# Shaping an antibody interface on a Moorena IraD/Gp25-like protein

The target is an IraD/Gp25-like domain-containing protein from Moorena, possibly a single domain of it: MQLVFSPNSEELSTAVQFLVQGSLQQWLGELIQVERVEVKSEDTKLRVTVQYVIRRNQQRQVTEFERGL

The starting binder is an antibody Fv, with heavy and light variable domains: VH: EVQLQQSGPELVKPGASVKISCKASGYTFTDYNMNWVKQSPEKSLEWIGEMFVGLELATYNQNFKAKATLTVDQSSSTAYMQLKSLTSEDSAVYYCARKRPSGDEPVDLFLDVWGTGTTVTVSS VL: DIQMTQSPASLSASVGATVTITCRTSENIYDALAWYQQRQGKSPQLLVYAASKLADGVPSRFSGSGSGTQYSLKINSLQSEDVARYYCQHGDVGKTTFGGGTQLEIK

Co-folded model of the target and the binder:
């Protein structure tokens, strides 16, 4: 699923948060429990920070993702 | 048959950029994530980053965040890696490799199909 | 980050011999370990996943074992076509780590 963006960064961030959280939980829900998704627009890219717990060992992780705009 | 066909060898000068392509066939492109791996002339393997193809989101090894940019074109089932500000230390063979999704087997995060490899040579 | 220590770095053995390559991890990885074979001039190919499961088409003389922090790849009845470089790998969500590799030669 490809993300489609507009210049309005606050509405974009909210939509991306819901999409990313839903997609990650669908694809990886047997491995992780997503706790938080934070989206920030930084110049020419989106930065998406995901906090999750790995179900197997209960370790909490934070991973950053990027996409060009 | 699942295949990852990479673009051909690159001979470039220091300071230049290259963009390596990885064309996927034989499977649904968005069902797997695409990884990129550097193999040095000394044959060590370093993971560069992973593209979550369906989301078009990438995560990177910290050592490569300033060097590599991962993108995809879903319509052509092609993944790309751009390497910038090349130096002789970037001379290596670069592989794309797909990662099996975490479906019903949470312990199986491995690279099941590897691309053909792209040799990058940076020379003055 | 998980540290992966693969040994030996190189190894030479006769056709028909049994060899073992070891991969140690800095913490328990719960069998999330794969082994790859890379023949000269070729791309790596998956041999073993989930520590002990053979990938499709891999000869039964290859086997993986181990748990916790120590894992092994064993090659029984070594053949000349087994000359290759071998790597262990641990993958996690959004990251991957490789061992240093082992070069196997026939003496």
């Amino acid at each position: 699923m490809q993300l489609v963006f507009s210049p309005n960064s606050e509405e974009l961030s909210t939509a991306v948060q819901f999409l990313v959280q839903g997609s990650l939980q669908q694809w990886l829900g047997e491995l992780i429990q997503v706790e938080r998704v934070e989206v920030k627009s930084e110049d020419t890219k989106l930065r998406v920070t995901v906090q999750y717990v790995i179900r197997r060992n209960q370790q909490r992780q934070v991973t950053e993702f990027e996409r060009g705009l | 048959e699942v295949q990852l066909q990479q673009s051909g060898p690159e001979l470039v000068k220091p300071g230049a950029s290259v963009k390596i392509s990885c064309k996927a066939s034989g499977y649904t492109f968005t069902d797997y994530n695409m990884n990129w791996v550097k193999q040095s002339p000394e044959k060590s393997l370093e993971w560069i980053g992973e593209m979550f193809v369906g989301l078009e989101l990438a995560t990177y090894n910290q050592n490569f965040k300033a060097k590599a940019t991962l993108t995809v074109d879903q319509s052509s089932s092609t993944a790309y890696m751009q390497l910038k500000s090349l130096t002789s230390e970037d001379s290596a063979v670069y592989y794309c490799a797909r990662k099996r999704p975490s479906g019903d087997e949470p312990v199986d995060l491995f690279l099941d199909v590897w691309g053909t490899g792209t040799t990058v040579t940076v020379s003055s | 980050d998980i540290q992966m220590t693969q040994s030996p770095a190189s190894l030479s053995a006769s056709v028909g011999a049994t060899v073992t390559i070891t991969c140690r991890t800095s913490e328990n990885i719960y069998d999330a370990l794969a082994w790859y074979q890379q023949r000269q001039g070729k791309s790596p190919q998956l041999l073993v996943y989930a520590a002990s499961k053979l990938a499709d088409g891999v000869p039964s003389r290859f086997s993986g074992s181990g748990s916790g922090t120590q894992y092994s790849l064993k090659i029984n009845s070594l053949q000349s076509e087994d000359v290759a470089r071998y790597y262990c790998q641990h993958g996690d969500v959004g990251k991957t780590t490789f061992g240093g590799g082992t070069q196997l030669e026939i003496k």

The target site combines a largely hydrophobic helical surface (L19, V20, S23, L24, W27, L28, L31), strand residues I32, Y52 and T63 through R67, and a loop carrying R56 and N57. Numbering runs sequentially along each chain rather than by an antibody scheme. All structures and effects here are model-based predictions, untested by experiment.

## CDR-H2 and the target's edge

Relative to the starting design, heavy-chain L57I with A58S seems to favor complex formation in the model. I57 keeps target F65 and exchanges V48 for V20 and R67, while S58 preserves the backbone pairing with target E66. Heavy-chain L55 and Y60 gain hydrogen bonds to target R67 and E66, respectively, perhaps offsetting the lost salt bridge from heavy-chain E56 to R67. Both mutations enter the current lead.

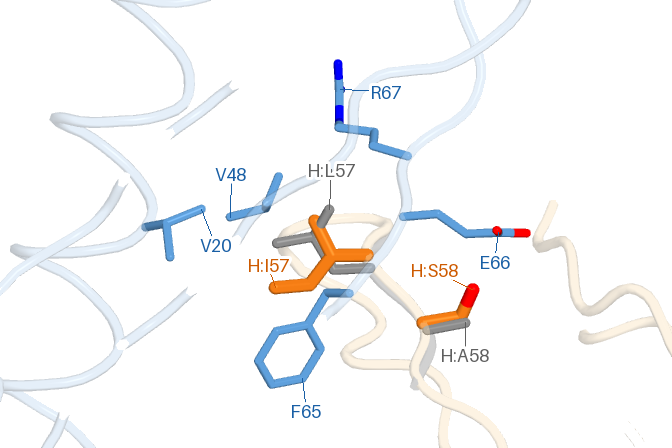
Heavy-chain L57I and A58S near target V20, F65 and E66, with old side chains gray, new ones orange and target residues blue. Dashes in these pictures mark polar contacts in a single prediction; the text counts only contacts that most of the models share.

After heavy-chain I57V and light-chain H90R, the binder is predicted to bind much more loosely. Valine, one carbon shorter, no longer reaches target V20, and heavy-chain T59 and Y60 lose their hydrogen bonds to the strand. H90 only grazed target R56, and R90 finds no stable partner. An underfilled hydrophobic site and added positive charge near R56 are both plausible causes.

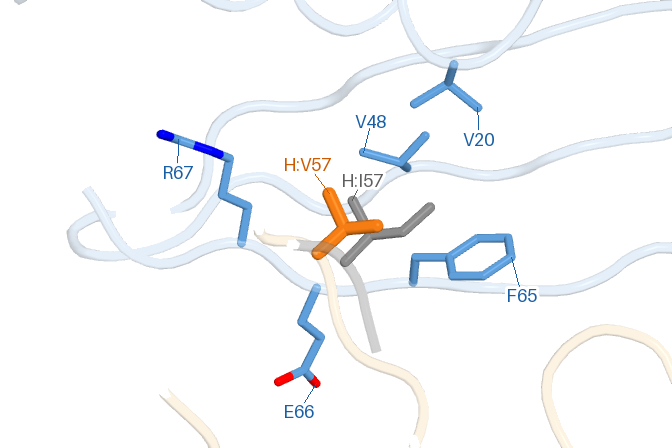
Heavy-chain I57V beside target V20, F65 and R67.

The computed verdict on heavy-chain F52M with S102R is reduced binding. Methionine still meets target L24 and F65, though a flexible chain may fit them less well than a ring. Position 102 leaves target L31 to pack against W27 and hydrogen-bond to its backbone, and heavy-chain Y60 loses its bond to target E66.

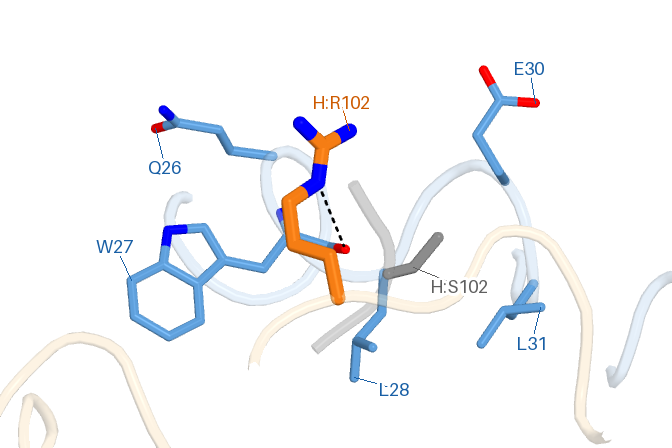
Heavy-chain S102R with target W27 and L31.

The heavy-chain I57L and V107G variant looks, in the model, like neither a better nor a worse binder than the current lead. Leucine adds target V48 to isoleucine's partners, while glycine gives up target L31. Heavy-chain S102 and P106 pick up packing as L55 and Y60 lose some, so the changes may cancel. The lead keeps I57 and V107.

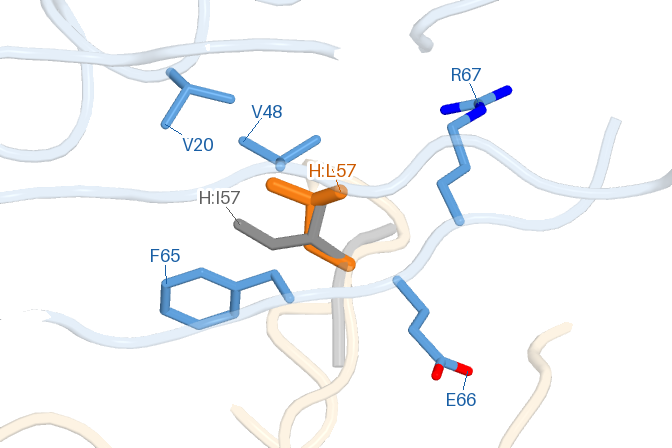
Heavy-chain I57L among target V20, V48, F65 and R67.

## The helical face and neighboring loop

Applied to the current lead, heavy-chain E56S with S102N is predicted to disfavor binding. Position 56 only brushes target E66 and R67 either way, but serine removes a negative charge near that arginine. N102, like R102 earlier, trades packing on target L31 for a hydrogen bond to the W27 backbone. Heavy-chain P106 takes up L31, apparently without making good the loss.

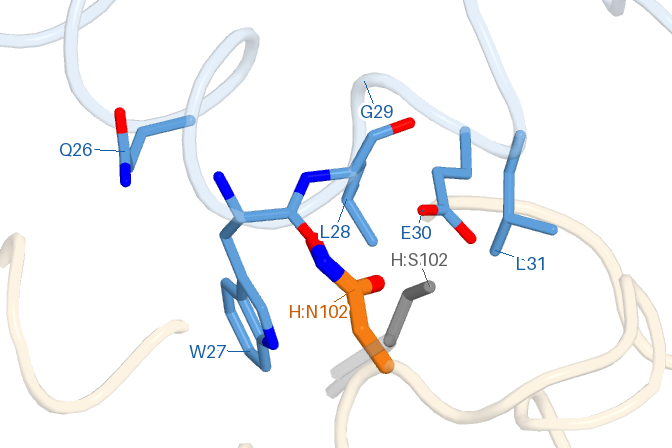
Heavy-chain S102N near target W27 and L31.

Relative to the current lead, heavy-chain L55I with P101V seems to favor the modelled complex. I55 retains leucine's packing on target L19, V20 and S23 and its backbone bond to R67. Where proline had no lasting contact, V101 lies against target W27. Covering that indole is an attractive explanation, although isoleucine's shape may also contribute. The gain comes despite heavy-chain Y60 losing its hydrogen bond, and both mutations carry forward.

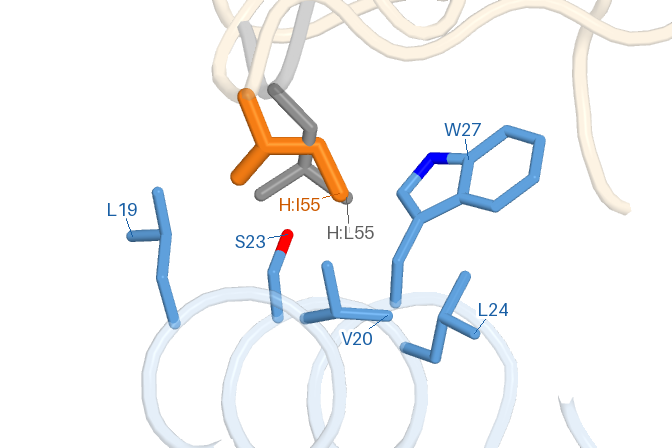
Heavy-chain L55I against target L19, V20 and S23.

After heavy-chain I57E and K99F, the binder is expected to bind far more weakly. The model cannot place it reliably, so the new contacts are unknown. Previously I57 packed against target V20, F65 and R67, and K99 against W27. Burying a carboxylate beside V20 and F65 should be costly, though the bulky F99 could also be responsible.

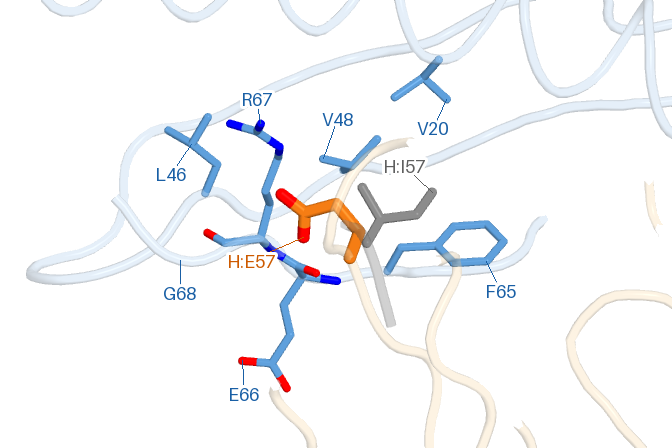
Heavy-chain I57E, laid onto the earlier design's pose, near target V20, F65 and R67.

The predicted verdict on heavy-chain N33M with light-chain Y30E is essentially unchanged binding. M33 gives up target W27 and only skims L28, while heavy-chain I55 and F52 extend to those two residues, respectively. E30 loses tyrosine's packing on target N57 but forms a salt bridge with R56, possibly an even trade at an exposed loop. Neither mutation is kept.

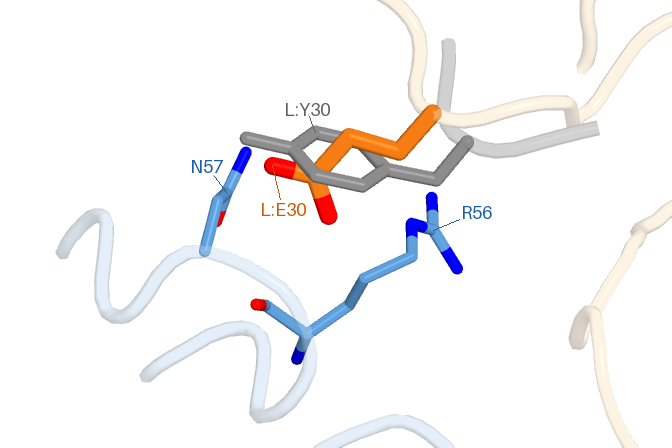
Light-chain Y30E beside target R56 and N57.

The heavy-chain I55L and V107L variant looks like a worse binder than the current lead in the model. L55 actually reaches further, adding target L24 and W27, but L107 loses valine's packing on target L31 and its backbone bond to R56. Heavy-chain G103 and D104 find new contacts at target W27 and E30, suggesting that CDR-H3 has shifted. Lost packing at 107 may not be the whole story, since glycine there was tolerated in another pairing.

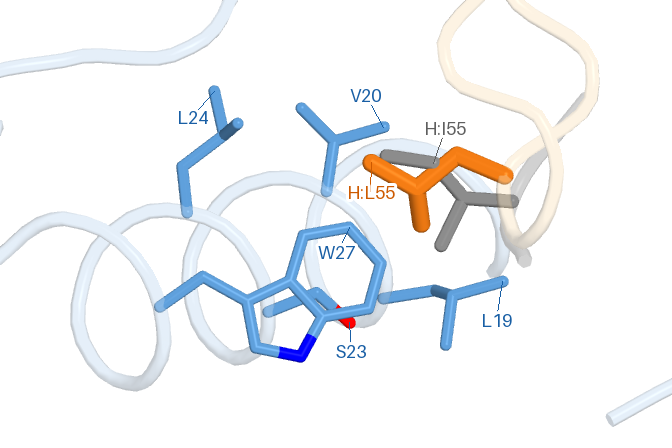
Heavy-chain I55L with target L19, V20, S23, L24 and W27.

Applied to the current lead, heavy-chain E56K with V107I disfavors predicted binding. I107 holds on to target L31 but loses the backbone bond to R56. K56 remains at the fringe of target E66 and R67, where reversing the charge could repel the arginine.

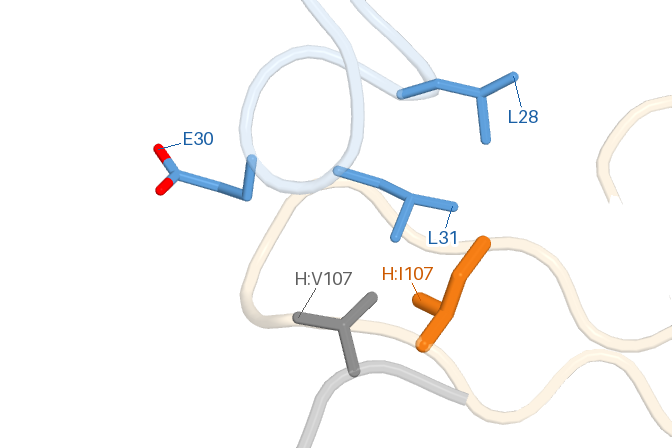
Heavy-chain V107I near target L28 and L31.

Relative to the current lead, heavy-chain I55L with T59F seems to strongly disfavor the modelled complex. L55 keeps isoleucine's partners. F59 packs on target T63 and F65 but lacks the hydroxyl that bonded to the E64 backbone, and neighboring heavy-chain Y60 comes off target E66. Light-chain V93 gains target L31, but disturbed strand contacts probably outweigh that.

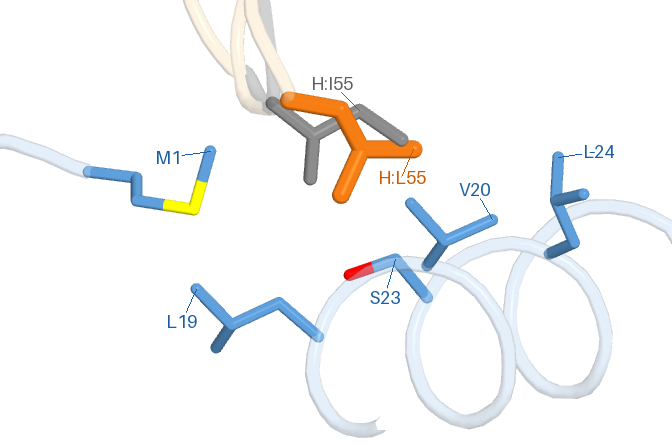
Heavy-chain I55L alongside target L19, V20 and S23.

After heavy-chain I55Y and light-chain Y30A, the binder likely binds much more loosely, by the model's estimate. Y55 hydrogen-bonds to target S23 but abandons L19 and V20, suggesting that the ring fits this aliphatic patch poorly. A30 still touches target R56 but loses N57, without the compensating salt bridge that glutamate offered. Heavy-chain V107 also loses its bond to target R56, while light-chain V93 gains one to target Y52.

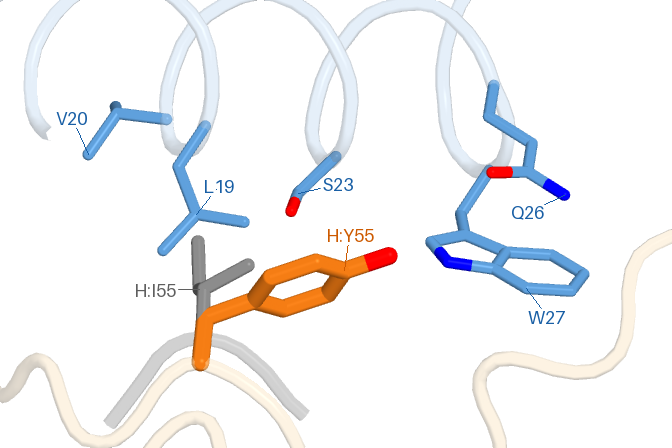
Heavy-chain I55Y near target L19, V20 and S23.

## CDR-L3 and the strand surface

The computed verdict on heavy-chain V101F with light-chain V93W is weaker binding. F101 extends from target W27 to S23 and L24. W93 keeps target L28, I32 and Y52, adds L24 and F65, and hydrogen-bonds to Y52. These added contacts do not explain the decline, though two large rings converging on L24 may be crowded.

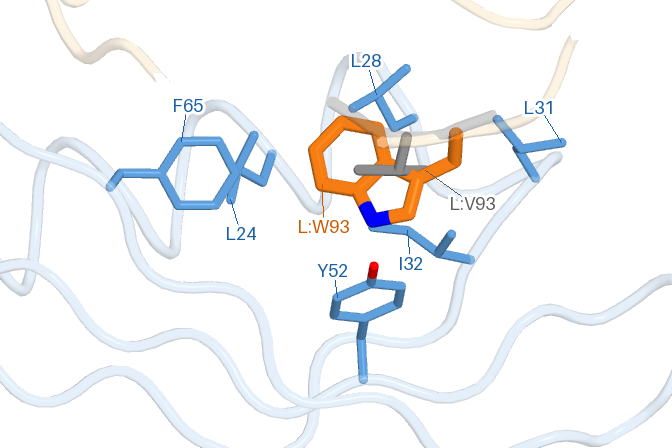
Light-chain V93W among target L24, L28, I32, Y52 and F65.

The light-chain G94T and T96I variant looks like a better binder than the current lead in the prediction. Glycine had no persistent contact, whereas T94 hydrogen-bonds to target Y52 and packs on T63, a natural role for a residue with both hydroxyl and methyl groups. Position 96 stays off the target, so any contribution is presumably indirect. Heavy-chain I55 and S102 gain target W27 and heavy-chain Y60 regains its bond to E66, though heavy-chain V107 loses its bond to target R56. Both mutations are kept.

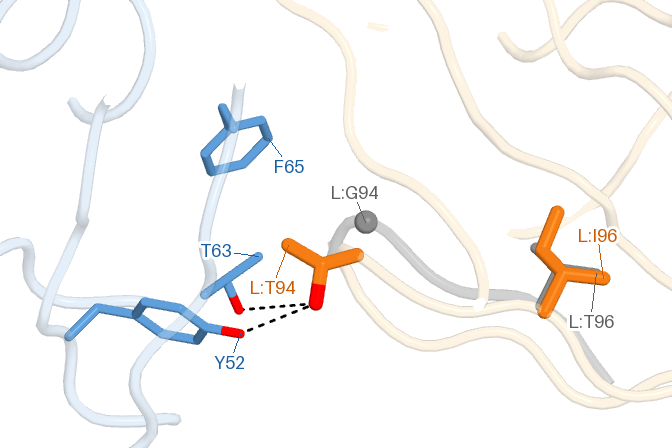
Light-chain G94T and T96I with target Y52, T63 and F65.

Applied to the current lead, heavy-chain S58Y with T59F is predicted to disfavor binding sharply. Y58 preserves the backbone pairing with target E66, but F59 again exchanges the E64 backbone bond for packing on T63. Heavy-chain Y60 loses its bond to target E66, and heavy-chain K65 its salt bridge to E64. Two large declines now share T59F, which points to that mutation without isolating it.

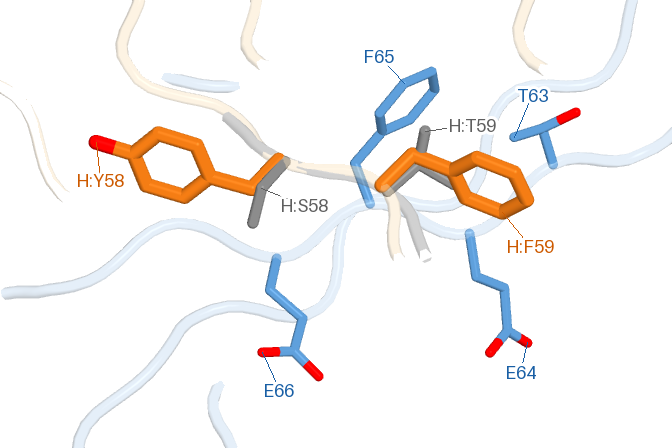
Heavy-chain S58Y and T59F along target T63, E64, F65 and E66.

## The whole interface

The best design carries heavy-chain L55I, L57I, A58S and P101V with light-chain G94T and T96I. It has a confidently modelled interface and is predicted to bind far better than the start: VH: EVQLQQSGPELVKPGASVKISCKASGYTFTDYNMNWVKQSPEKSLEWIGEMFVGIEISTYNQNFKAKATLTVDQSSSTAYMQLKSLTSEDSAVYYCARKRVSGDEPVDLFLDVWGTGTTVTVSS VL: DIQMTQSPASLSASVGATVTITCRTSENIYDALAWYQQRQGKSPQLLVYAASKLADGVPSRFSGSGSGTQYSLKINSLQSEDVARYYCQHGDVTKITFGGGTQLEIK

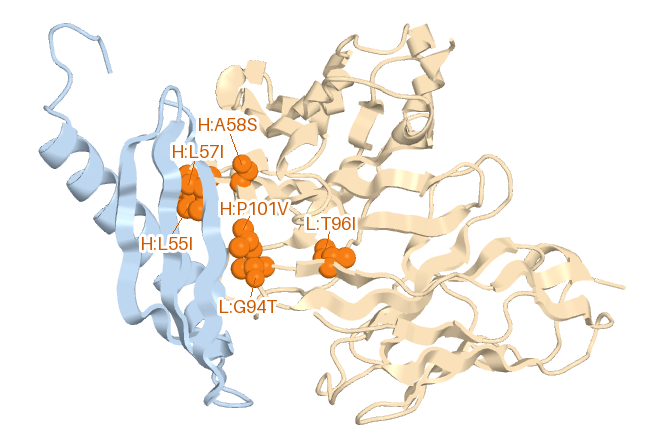
The final complex, with the target pale blue, the binder pale orange and side chains that differ from the start as orange spheres.

Because every step pairs mutations, individual preferences remain inferences. On the helical face and adjoining F65, the predictions favor fitted hydrophobic side chains: heavy-chain F52 on target L24 and F65, isoleucine at 55 on L19 and V20, isoleucine or perhaps leucine at 57, and valines at 101 and 107 on W27 and L31. Light-chain V93 covers target L28, I32 and Y52.

Along the strands they favor precise polar contacts: heavy-chain S58 and Y60 at target E66, heavy-chain T59 and K65 at E64, and light-chain T94 at Y52. The target's R56 loop appears to accept tyrosine or glutamate at light-chain 30.

The predictions argue against shortening or charging heavy-chain 57, removing the acid at 56, enlarging 102 or 107, and placing aromatic rings at heavy-chain 55, 59 and 101 or light-chain 93. They favor side chains that fill the available space while leaving the strand's hydrogen bonds intact.